# Side-chain changes in a minibinder against a bacterial restriction endonuclease domain-containing protein

A loop aspartate, paired with arginines from two binder helices in the starting model, was the most distinctive residue of the site. It belonged to a bacterial restriction endonuclease domain-containing protein, the target of an 80-residue minibinder. All structures and binding outcomes described here were computed predictions, and none was measured.

Target sequence: MKFRPVSGVPRLESTPLAEISIRDTSVVVELDDENDKRIRLVFDPRQAIRVTTSDCFILPSDLTIIPQVVVEVLESEWIAELRSNLRKIDAGADFMDRAHHYLIPLQDDFLEVVAWGVRIEDIATSV

Starting binder: MTKKEKVIELNAKRVERIAEKLKNPEGISLQSVFLGINAVEDRMRQLKKVVGLDNPRARAIYDNFEKILKRLEEILEKKQ

Folding the sequences together gives this model.
Amino acid sequence: MKFRPVSGVPRLESTPLAEISIRDTSVVVELDDENDKRIRLVFDPRQAIRVTTSDCFILPSDLTIIPQVVVEVLESEWIAELRSNLRKIDAGADFMDRAHHYLIPLQDDFLEVVAWGVRIEDIATSV
Amino acid sequence: MTKKEKVIELNAKRVERIAEKLKNPEGISLQSVFLGINAVEDRMRQLKKVVGLDNPRARAIYDNFEKILKRLEEILEKKQ
Repeated sequence: MKFRPVSGVPRLESTPLAEISIRDTSVVVELDDENDKRIRLVFDPRQAIRVTTSDCFILPSDLTIIPQVVVEVLESEWIAELRSNLRKIDAGADFMDRAHHYLIPLQDDFLEVVAWGVRIEDIATSV
Repeated sequence: MTKKEKVIELNAKRVERIAEKLKNPEGISLQSVFLGINAVEDRMRQLKKVVGLDNPRARAIYDNFEKILKRLEEILEKKQ
């Protein structure tokens, strides 16, 4: 499994206290960055989402620490599977060609999202 | 729930989960031990930074993480 850091997304706090929601065509993730600033990541349009406990997630065997960055999974087998499924239903559809496979380390879990892109929003803090 | 309360409750659950895994140390891979040591250290730092060790619950959880860390280090030595 090969990864590339997602440009423009800050490093995450090691325990980011994530809240995940599905809204229309997006996945919205609110969490702490490395400076304890609460941020919102919006993955849109979303094609797939899965959450796996860290105990069940297979990592490269040489890792001794998990980098706290949002990454793109390169040459994603999951995207290949989804594209194949789409082509069986609609042979002319090509929108999976724009899809990216994102991996978000949440310490106790790994969140994965397949979407065309991700953007960051600052959150106004209510007191 | 406040951020301090969230961090306390989350880490109380984490202590229980890790302790359960450590009942069968022979089934834990060397990679899992290394990753576990780093995770426990992060959790101890989070408790100290976010809550503070003058809070009795945070102190109790922190002390349990210290015991877990020592246990992981012992397991690491046996596997190397």

That aspartate, target Asp108, formed salt bridges with binder Arg14 and Arg17 on helix 1 and Arg43 on helix 2. Helix 1 mainly met acidic residues, while helix 2 ran from the target's Pro60–Ile66 loop to its Glu13–Thr15 segment. Each design was built from and compared with the template, meaning the best binder up to that point.

## 1. R17L and L35G

Grafting R17L and L35G onto the template greatly loosened its predicted grip on the target. Binder Arg17 had paired with target Asp108, and Leu35 had rested against target Thr64, Ile65 and Ile66. The design could not be placed reliably, plausibly because a charge and a nonpolar contact surface were removed together.

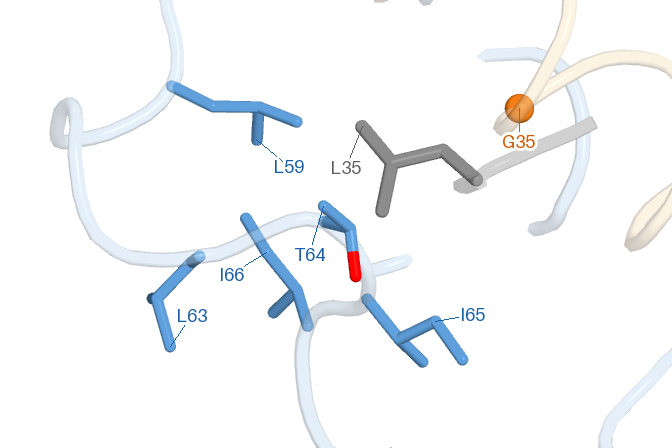
L35G beside target Thr64, Ile65 and Ile66, with the old side chain in gray, the new residue in orange and target residues in blue. Throughout, dashed lines are the polar contacts of just the one model drawn; the text goes by what most predictions agree on, which may be fewer bonds.

## 2. Q46K and K49N

With Q46K and K49N introduced, the template remained by far the better predicted binder. On helix 2, Gln46 had lain against target Thr15, and Lys49 had formed a salt bridge with target Asp36. Asparagine cannot supply that charge, although without a dependable bound model the loss could not be traced to either change.

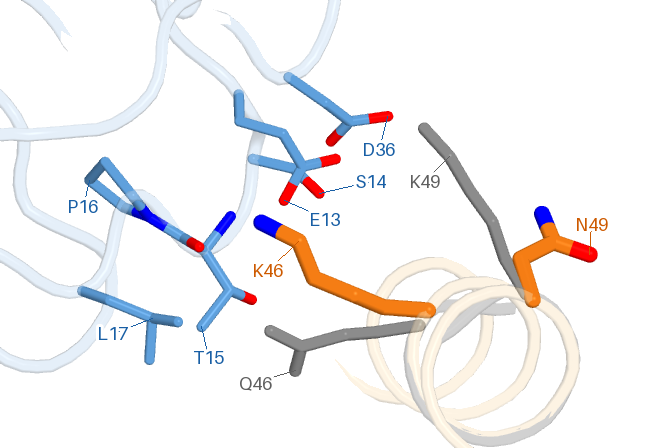
Q46K and K49N, overlaid on the earlier pose, near target Glu13, Thr15 and Asp36.

## 3. A39K and R43N

For the design carrying A39K and R43N, predicted binding was far stronger than that of the template. Binder Ala39 had only grazed target Gln107, whereas the longer Lys39 packed against it. Asn43 exchanged the arginine's salt bridge with target Asp108 for a hydrogen bond to Gln107, and binder Arg14 gained a hydrogen bond to target Thr15. Engaging the neutral glutamine may have been worth more than another positive charge near Asp108. Both changes were carried into the new template.

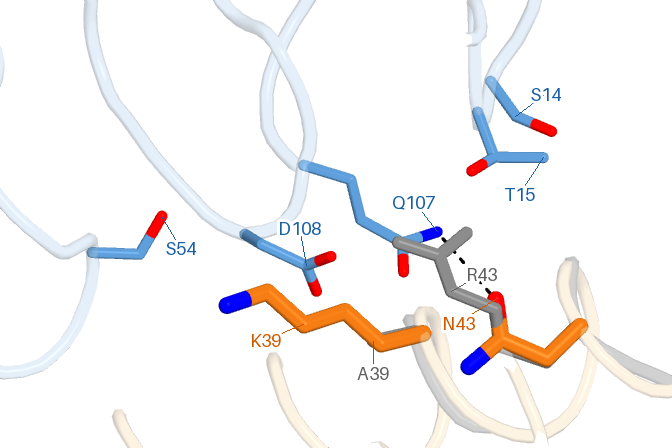
A39K and R43N with target Gln107 and Asp108.

## 4. K39A and Q46R

What K39A and Q46R did to predicted binding was reduce it sharply. Binder Ala39 again scarcely reached target Gln107, and Arg46 left target Thr15 to pack and pair with Glu13. The binder shifted, and its Gln31 lost hold of target Pro60, Ser61 and Leu63. The new salt bridge apparently did not repay these losses, and the template was kept.

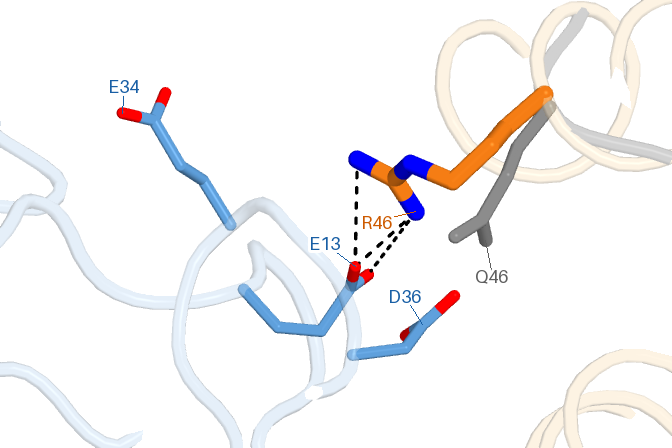
Q46R near target Glu13 and Asp36, with the old binder overlaid on the new pose.

## 5. Q31V and D42T

The design with Q31V and D42T showed greatly reduced binding in the prediction. Binder Gln31 had hydrogen-bonded to the target backbone at Pro60 and Leu63 and leaned on Ser61, while Asp42 had rested on target Ser14. No credible complex emerged. Valine's inability to form side-chain hydrogen bonds was one possible cause.

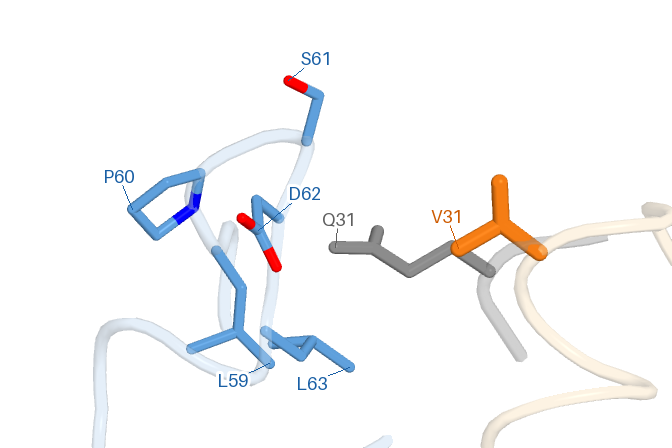
Q31V beside target Pro60, Ser61 and Leu63.

## 6. V7N and Q46M

Adding V7N and Q46M to the template loosened its modelled grip considerably. Binder Val7 had brushed target Leu17, but the polar Asn7 found no stable partner. Met46 settled against target Glu13 instead of Thr15, much as Arg46 had. These modest contact differences did not fully explain so large a loss.

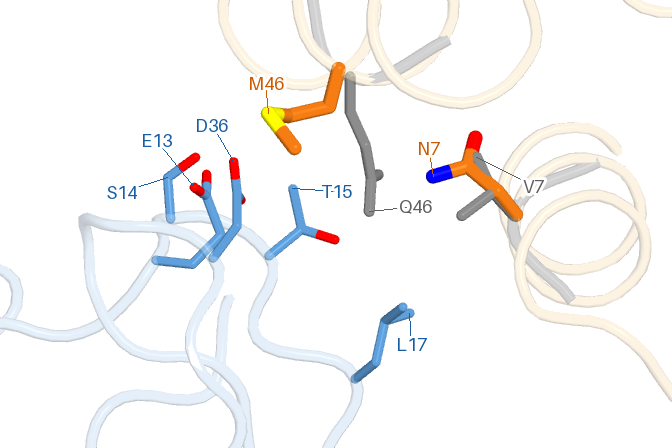
V7N and Q46M with target Glu13, Thr15 and Leu17.

## 7. R14N and K39A

Once R14N and K39A were made, the template was predicted to be much the better binder. Binder Arg14 had hydrogen-bonded to target Thr15 and Gln107 and paired with Asp108, and Lys39 had packed against Gln107. The design's placement was uncertain. Asparagine probably lacked the reach and charge to link those loops, though the loss of Lys39 may also have mattered.

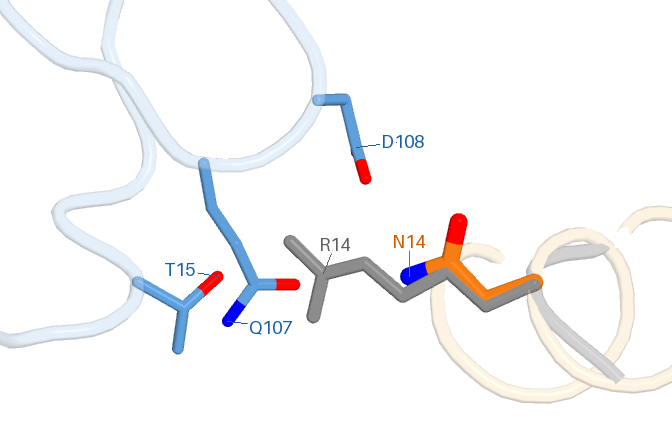
R14N, overlaid on the earlier pose, with target Thr15, Gln107 and Asp108.

## 8. K6R and R17K

When K6R and R17K were assessed, computed binding was stronger than the template's. Binder Arg6 kept the salt bridge to target Glu19, packed against Leu17 and hydrogen-bonded to the backbone of Leu17 and Ala18. Its broad guanidinium group can serve several acceptors at once, which may have offset the nearby positive charge of target Arg38. Binder Arg17 had no stable contact in the template, whereas Lys17 hydrogen-bonded to target Thr53 and paired with Asp55. This design became the template.

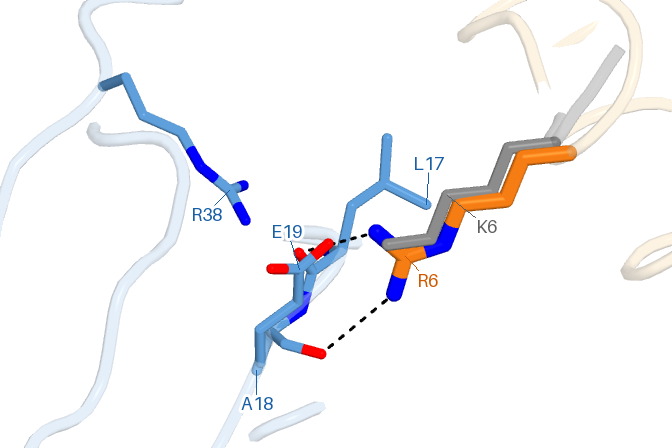
K6R with target Leu17, Ala18, Glu19 and Arg38.

## 9. L10M and L35E

The effect of L10M and L35E was a large reduction in predicted binding. Binder Met10 packed against target Leu17, which Leu10 had only skimmed, but Glu35 lost the leucine's contacts with target Thr64, Ile65 and Ile66. Binder Lys17 also released target Thr53, and Gln31 released Pro60 and Ser61. A carboxylate was probably ill suited to that largely nonpolar patch.

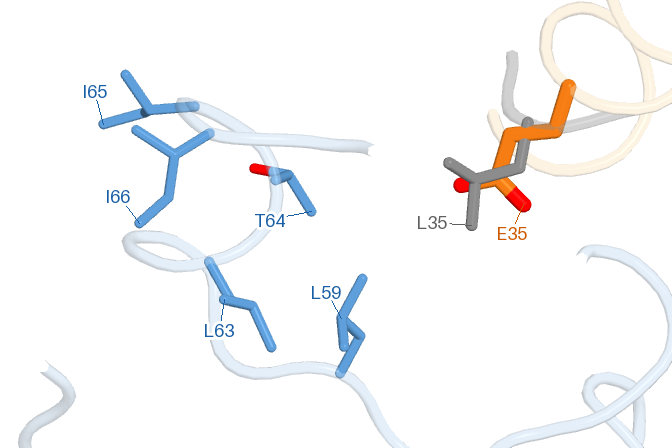
L35E facing target Thr64, Ile65 and Ile66.

## 10. N43Q and Q46Y

The design with N43Q and Q46Y showed much weaker modelled binding. Binder Gln43, one methylene longer than asparagine, lost the hydrogen bond to target Gln107, while Tyr46 covered target Glu13 and Thr15. Binder Lys39 traded its packing on Gln107 for a bond to that residue's backbone and a salt bridge with target Asp108. Hydrogen bonds from binder Arg14 to target Thr15 and from Gln31 to target Leu63 disappeared, suggesting that the larger side chains disturbed the wider fit.

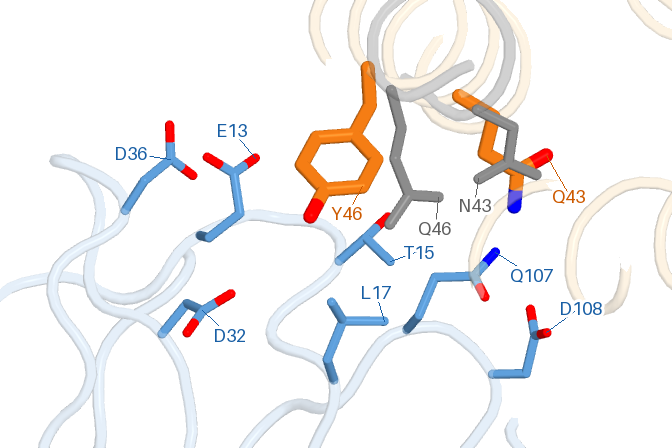
N43Q and Q46Y with target Glu13, Thr15, Gln107 and Asp108.

## 11. K17H and D42Y

Grafting K17H and D42Y onto the template severely weakened its predicted hold. Binder Lys17 had engaged target Thr53 and Asp55, and Asp42 had sat against target Ser14. Histidine is shorter than lysine and mostly neutral, and tyrosine may have been too bulky, but no trustworthy bound structure was available to check either idea.

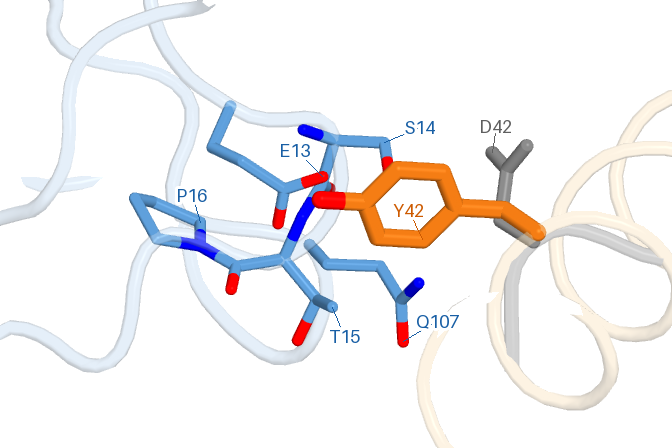
D42Y, overlaid on the earlier pose, near target Ser14, Thr15 and Gln107.

## 12. L10K and K21R

With L10K and K21R in place, the template was still expected to bind far better. Binder Lys10 packed against target Leu17 and Asp36 and formed salt bridges with Asp32 and Asp36. Arg21 kept the pairing with target Asp55 and added Asp108, while binder Lys17 lost its bond to target Thr53. The contacts, mostly gains, did not explain the outcome.

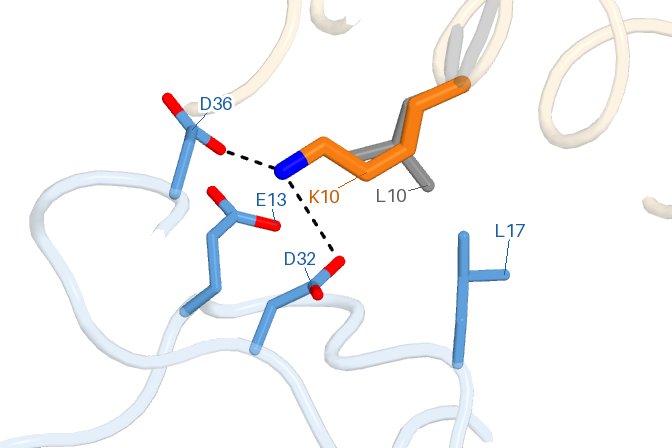
L10K near target Leu17, Asp32 and Asp36, with the old binder overlaid on the new pose.

## 13. K17R and N43Y

For K17R and N43Y, predicted binding was weaker than that of the template. Binder Arg17 gave up target Thr53 and Asp55 for a glancing contact with Asp108, and Tyr43 lay against target Thr15 instead of bonding to Gln107. Binder Lys39 and Asp42 gained hydrogen bonds to target Ser54 and Gln107, respectively, but Arg14 and Lys39 lost their contacts with Gln107, and Leu35 slipped off target Ile66. The rearrangement around Gln107 may have been the main cost.

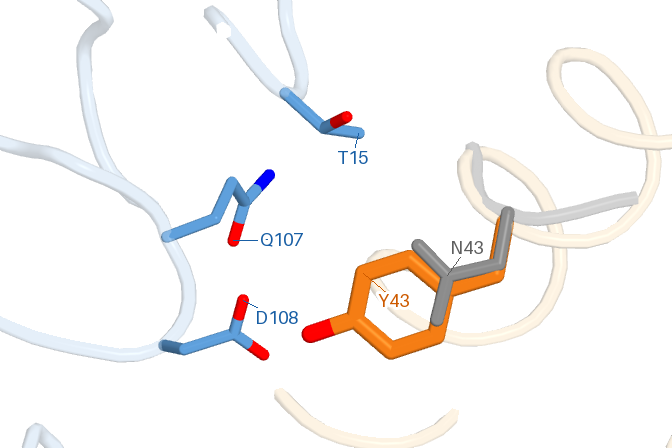
N43Y with target Thr15, Gln107 and Asp108.

## 14. K17R and F34I

What K17R and F34I did to predicted binding was essentially nothing. Binder Arg17 paired with target Asp108 in place of the lysine's contacts with Thr53 and Asp55, and Ile34 rested on target Thr64 as phenylalanine had. Unless opposing effects cancelled, both positions tolerated a side chain of similar character. Neither change was carried forward.

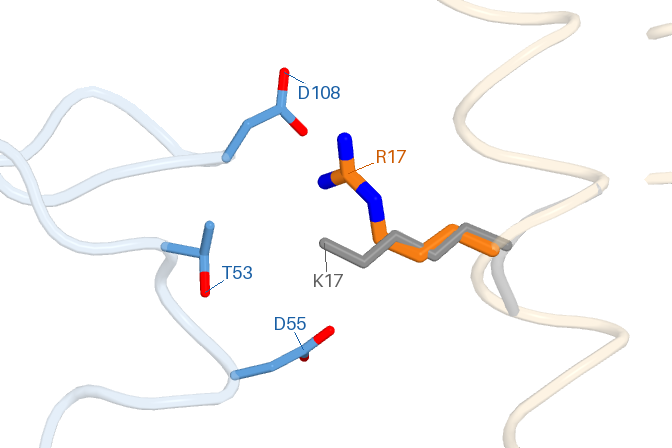
K17R with target Thr53, Asp55 and Asp108.

## 15. Q31Y and L35G

The design with Q31Y and L35G showed a steep fall in computed binding. Binder Tyr31 lost the glutamine's backbone hydrogen bonds and merely grazed target Leu59. Gly35 had no side chain to cover target Thr64, Ile65 and Ile66, and binder Phe34 also left Thr64. This end of helix 2 seemed to have largely let go of the loop.

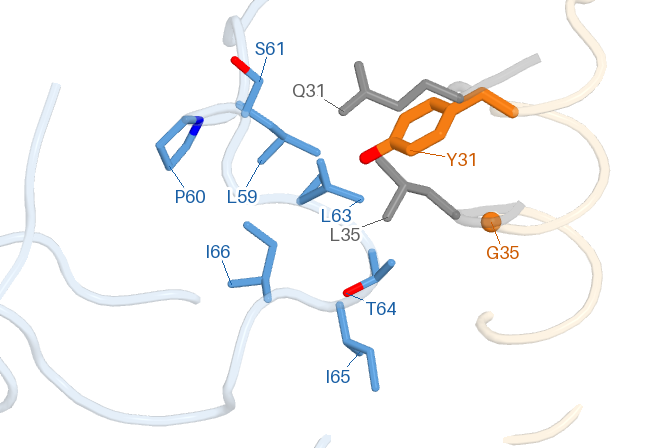
Q31Y and L35G along the target loop from Leu59 to Ile66.

## 16. N43L and Q46N

Placing N43L and Q46N on the template greatly loosened its predicted grip. Binder Asn43 had hydrogen-bonded to target Gln107, which a leucine side chain cannot do, and Gln46 had touched target Thr15, which a shorter amide might not reach. Both explanations remained tentative because no well-defined binding mode was found.

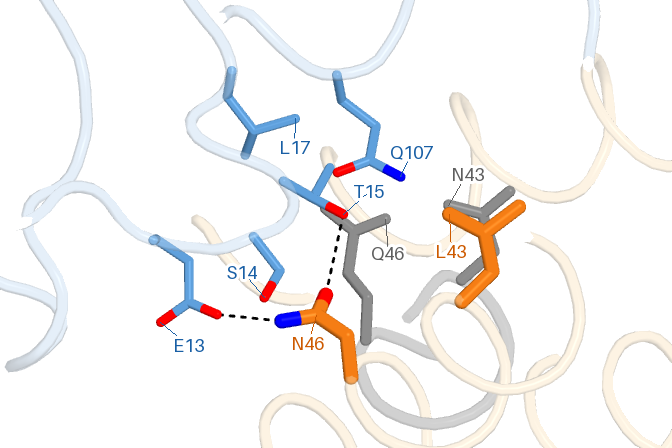
N43L and Q46N near target Thr15 and Gln107.

## 17. L10R and D42T

After L10R and D42T were introduced, the template remained much the better modelled binder. Binder Leu10 had lightly touched target Thr15, Leu17 and Asp108, and Asp42 had packed against target Ser14. As with the earlier designs that replaced Asp42, the complex could not be modelled with confidence, and these modest contacts did not reveal why.

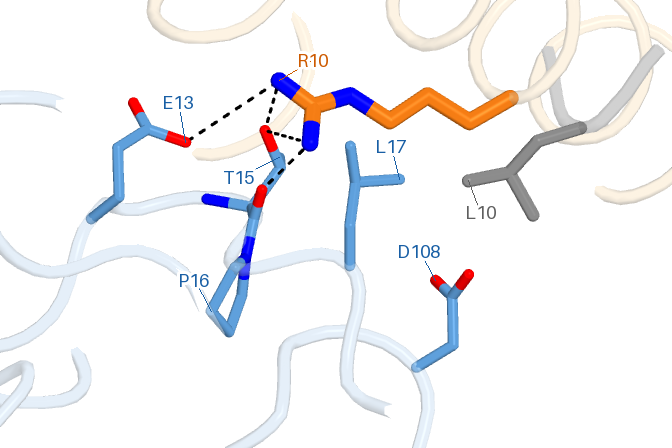
L10R near target Thr15, Leu17 and Asp108.

## 18. Q31R and N38R

When Q31R and N38R were assessed, predicted binding was weaker than the template's. Binder Arg31 preserved the bonds to the target backbone at Pro60 and Leu63 and the packing on Ser61, and binder Arg38 still met target Ile65. However, binder Phe34 lost target Thr64 and Leu35 lost Ile65, so the longer side chains may have displaced their nonpolar neighbors.

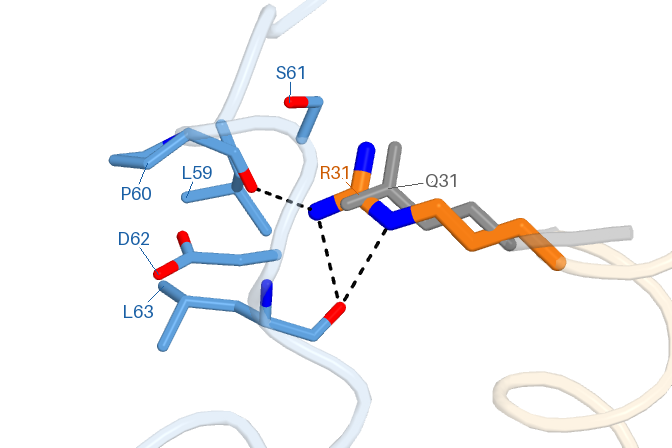
Q31R with target Pro60, Ser61 and Leu63.

## 19. R6K and F34K

The effect of R6K and F34K was to reduce predicted binding sharply. Binder Arg6 had engaged target Leu17, Ala18 and Glu19, and Phe34 had rested on target Thr64. The design had no reliable placement. Earlier templates had been modelled in complex with Lys6, so a charge at position 34 was a plausible contributor, though it was not tested alone.

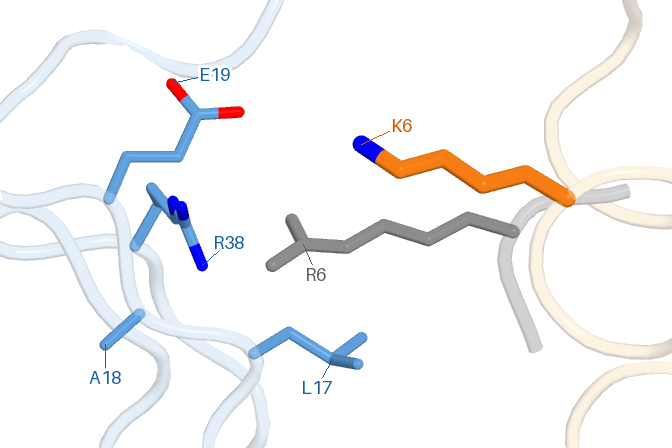
R6K, overlaid on the earlier pose, with target Leu17, Ala18 and Glu19.

## The best design and what the target favored

Design 8 was the best overall. It carried K6R, R17K, A39K and R43N, had a confidently modelled interface, and was predicted to bind far better than the starting binder.

Final binder: MTKKERVIELNAKRVEKIAEKLKNPEGISLQSVFLGINKVEDNMRQLKKVVGLDNPRARAIYDNFEKILKRLEEILEKKQ

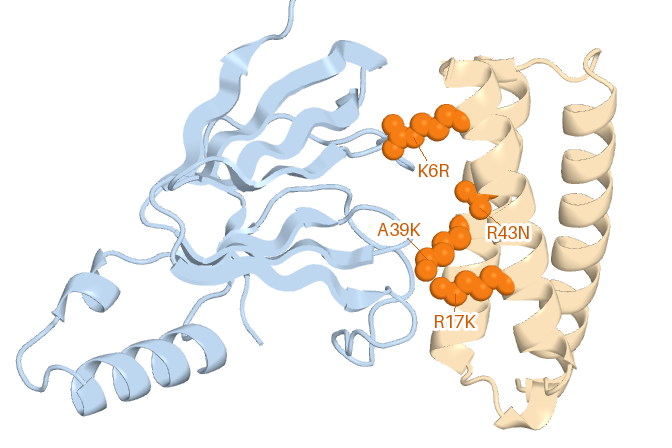
The final complex, with the target in pale blue, the binder in pale orange and the side chains changed by K6R, R17K, A39K and R43N as orange spheres.

Because changes came in pairs, preferences at single positions were inferred. On binder helix 1, the predictions favored basic residues facing the target's acids: Lys3 at Asp32, Arg6 at Glu19 and the adjacent backbone, Arg14 at Asp108, and Lys17 and Lys21 at Asp55. Arginine also appeared tolerable at position 17.

On helix 2, they favored a hydrogen-bond donor, preferably glutamine, at position 31 for the target's loop backbone, with phenylalanine or isoleucine at 34, leucine at 35 and asparagine at 38 against target Thr64–Ile66. Binder Lys39 and Asn43 together suited target Gln107, Asp42 and Gln46 suited Ser14 and Thr15, and Lys49 paired with Glu13 and Asp36.

The predictions disfavored designs with a charge at binder position 34 or 35, glycine at 35, a larger residue than asparagine at 43, or any tested replacement of Leu10, Arg14, Asp42 or Gln46. Extra salt bridges alone did not ensure better predicted binding, and the favored designs combined charge pairing with intact backbone hydrogen bonds and nonpolar packing on the target's loops.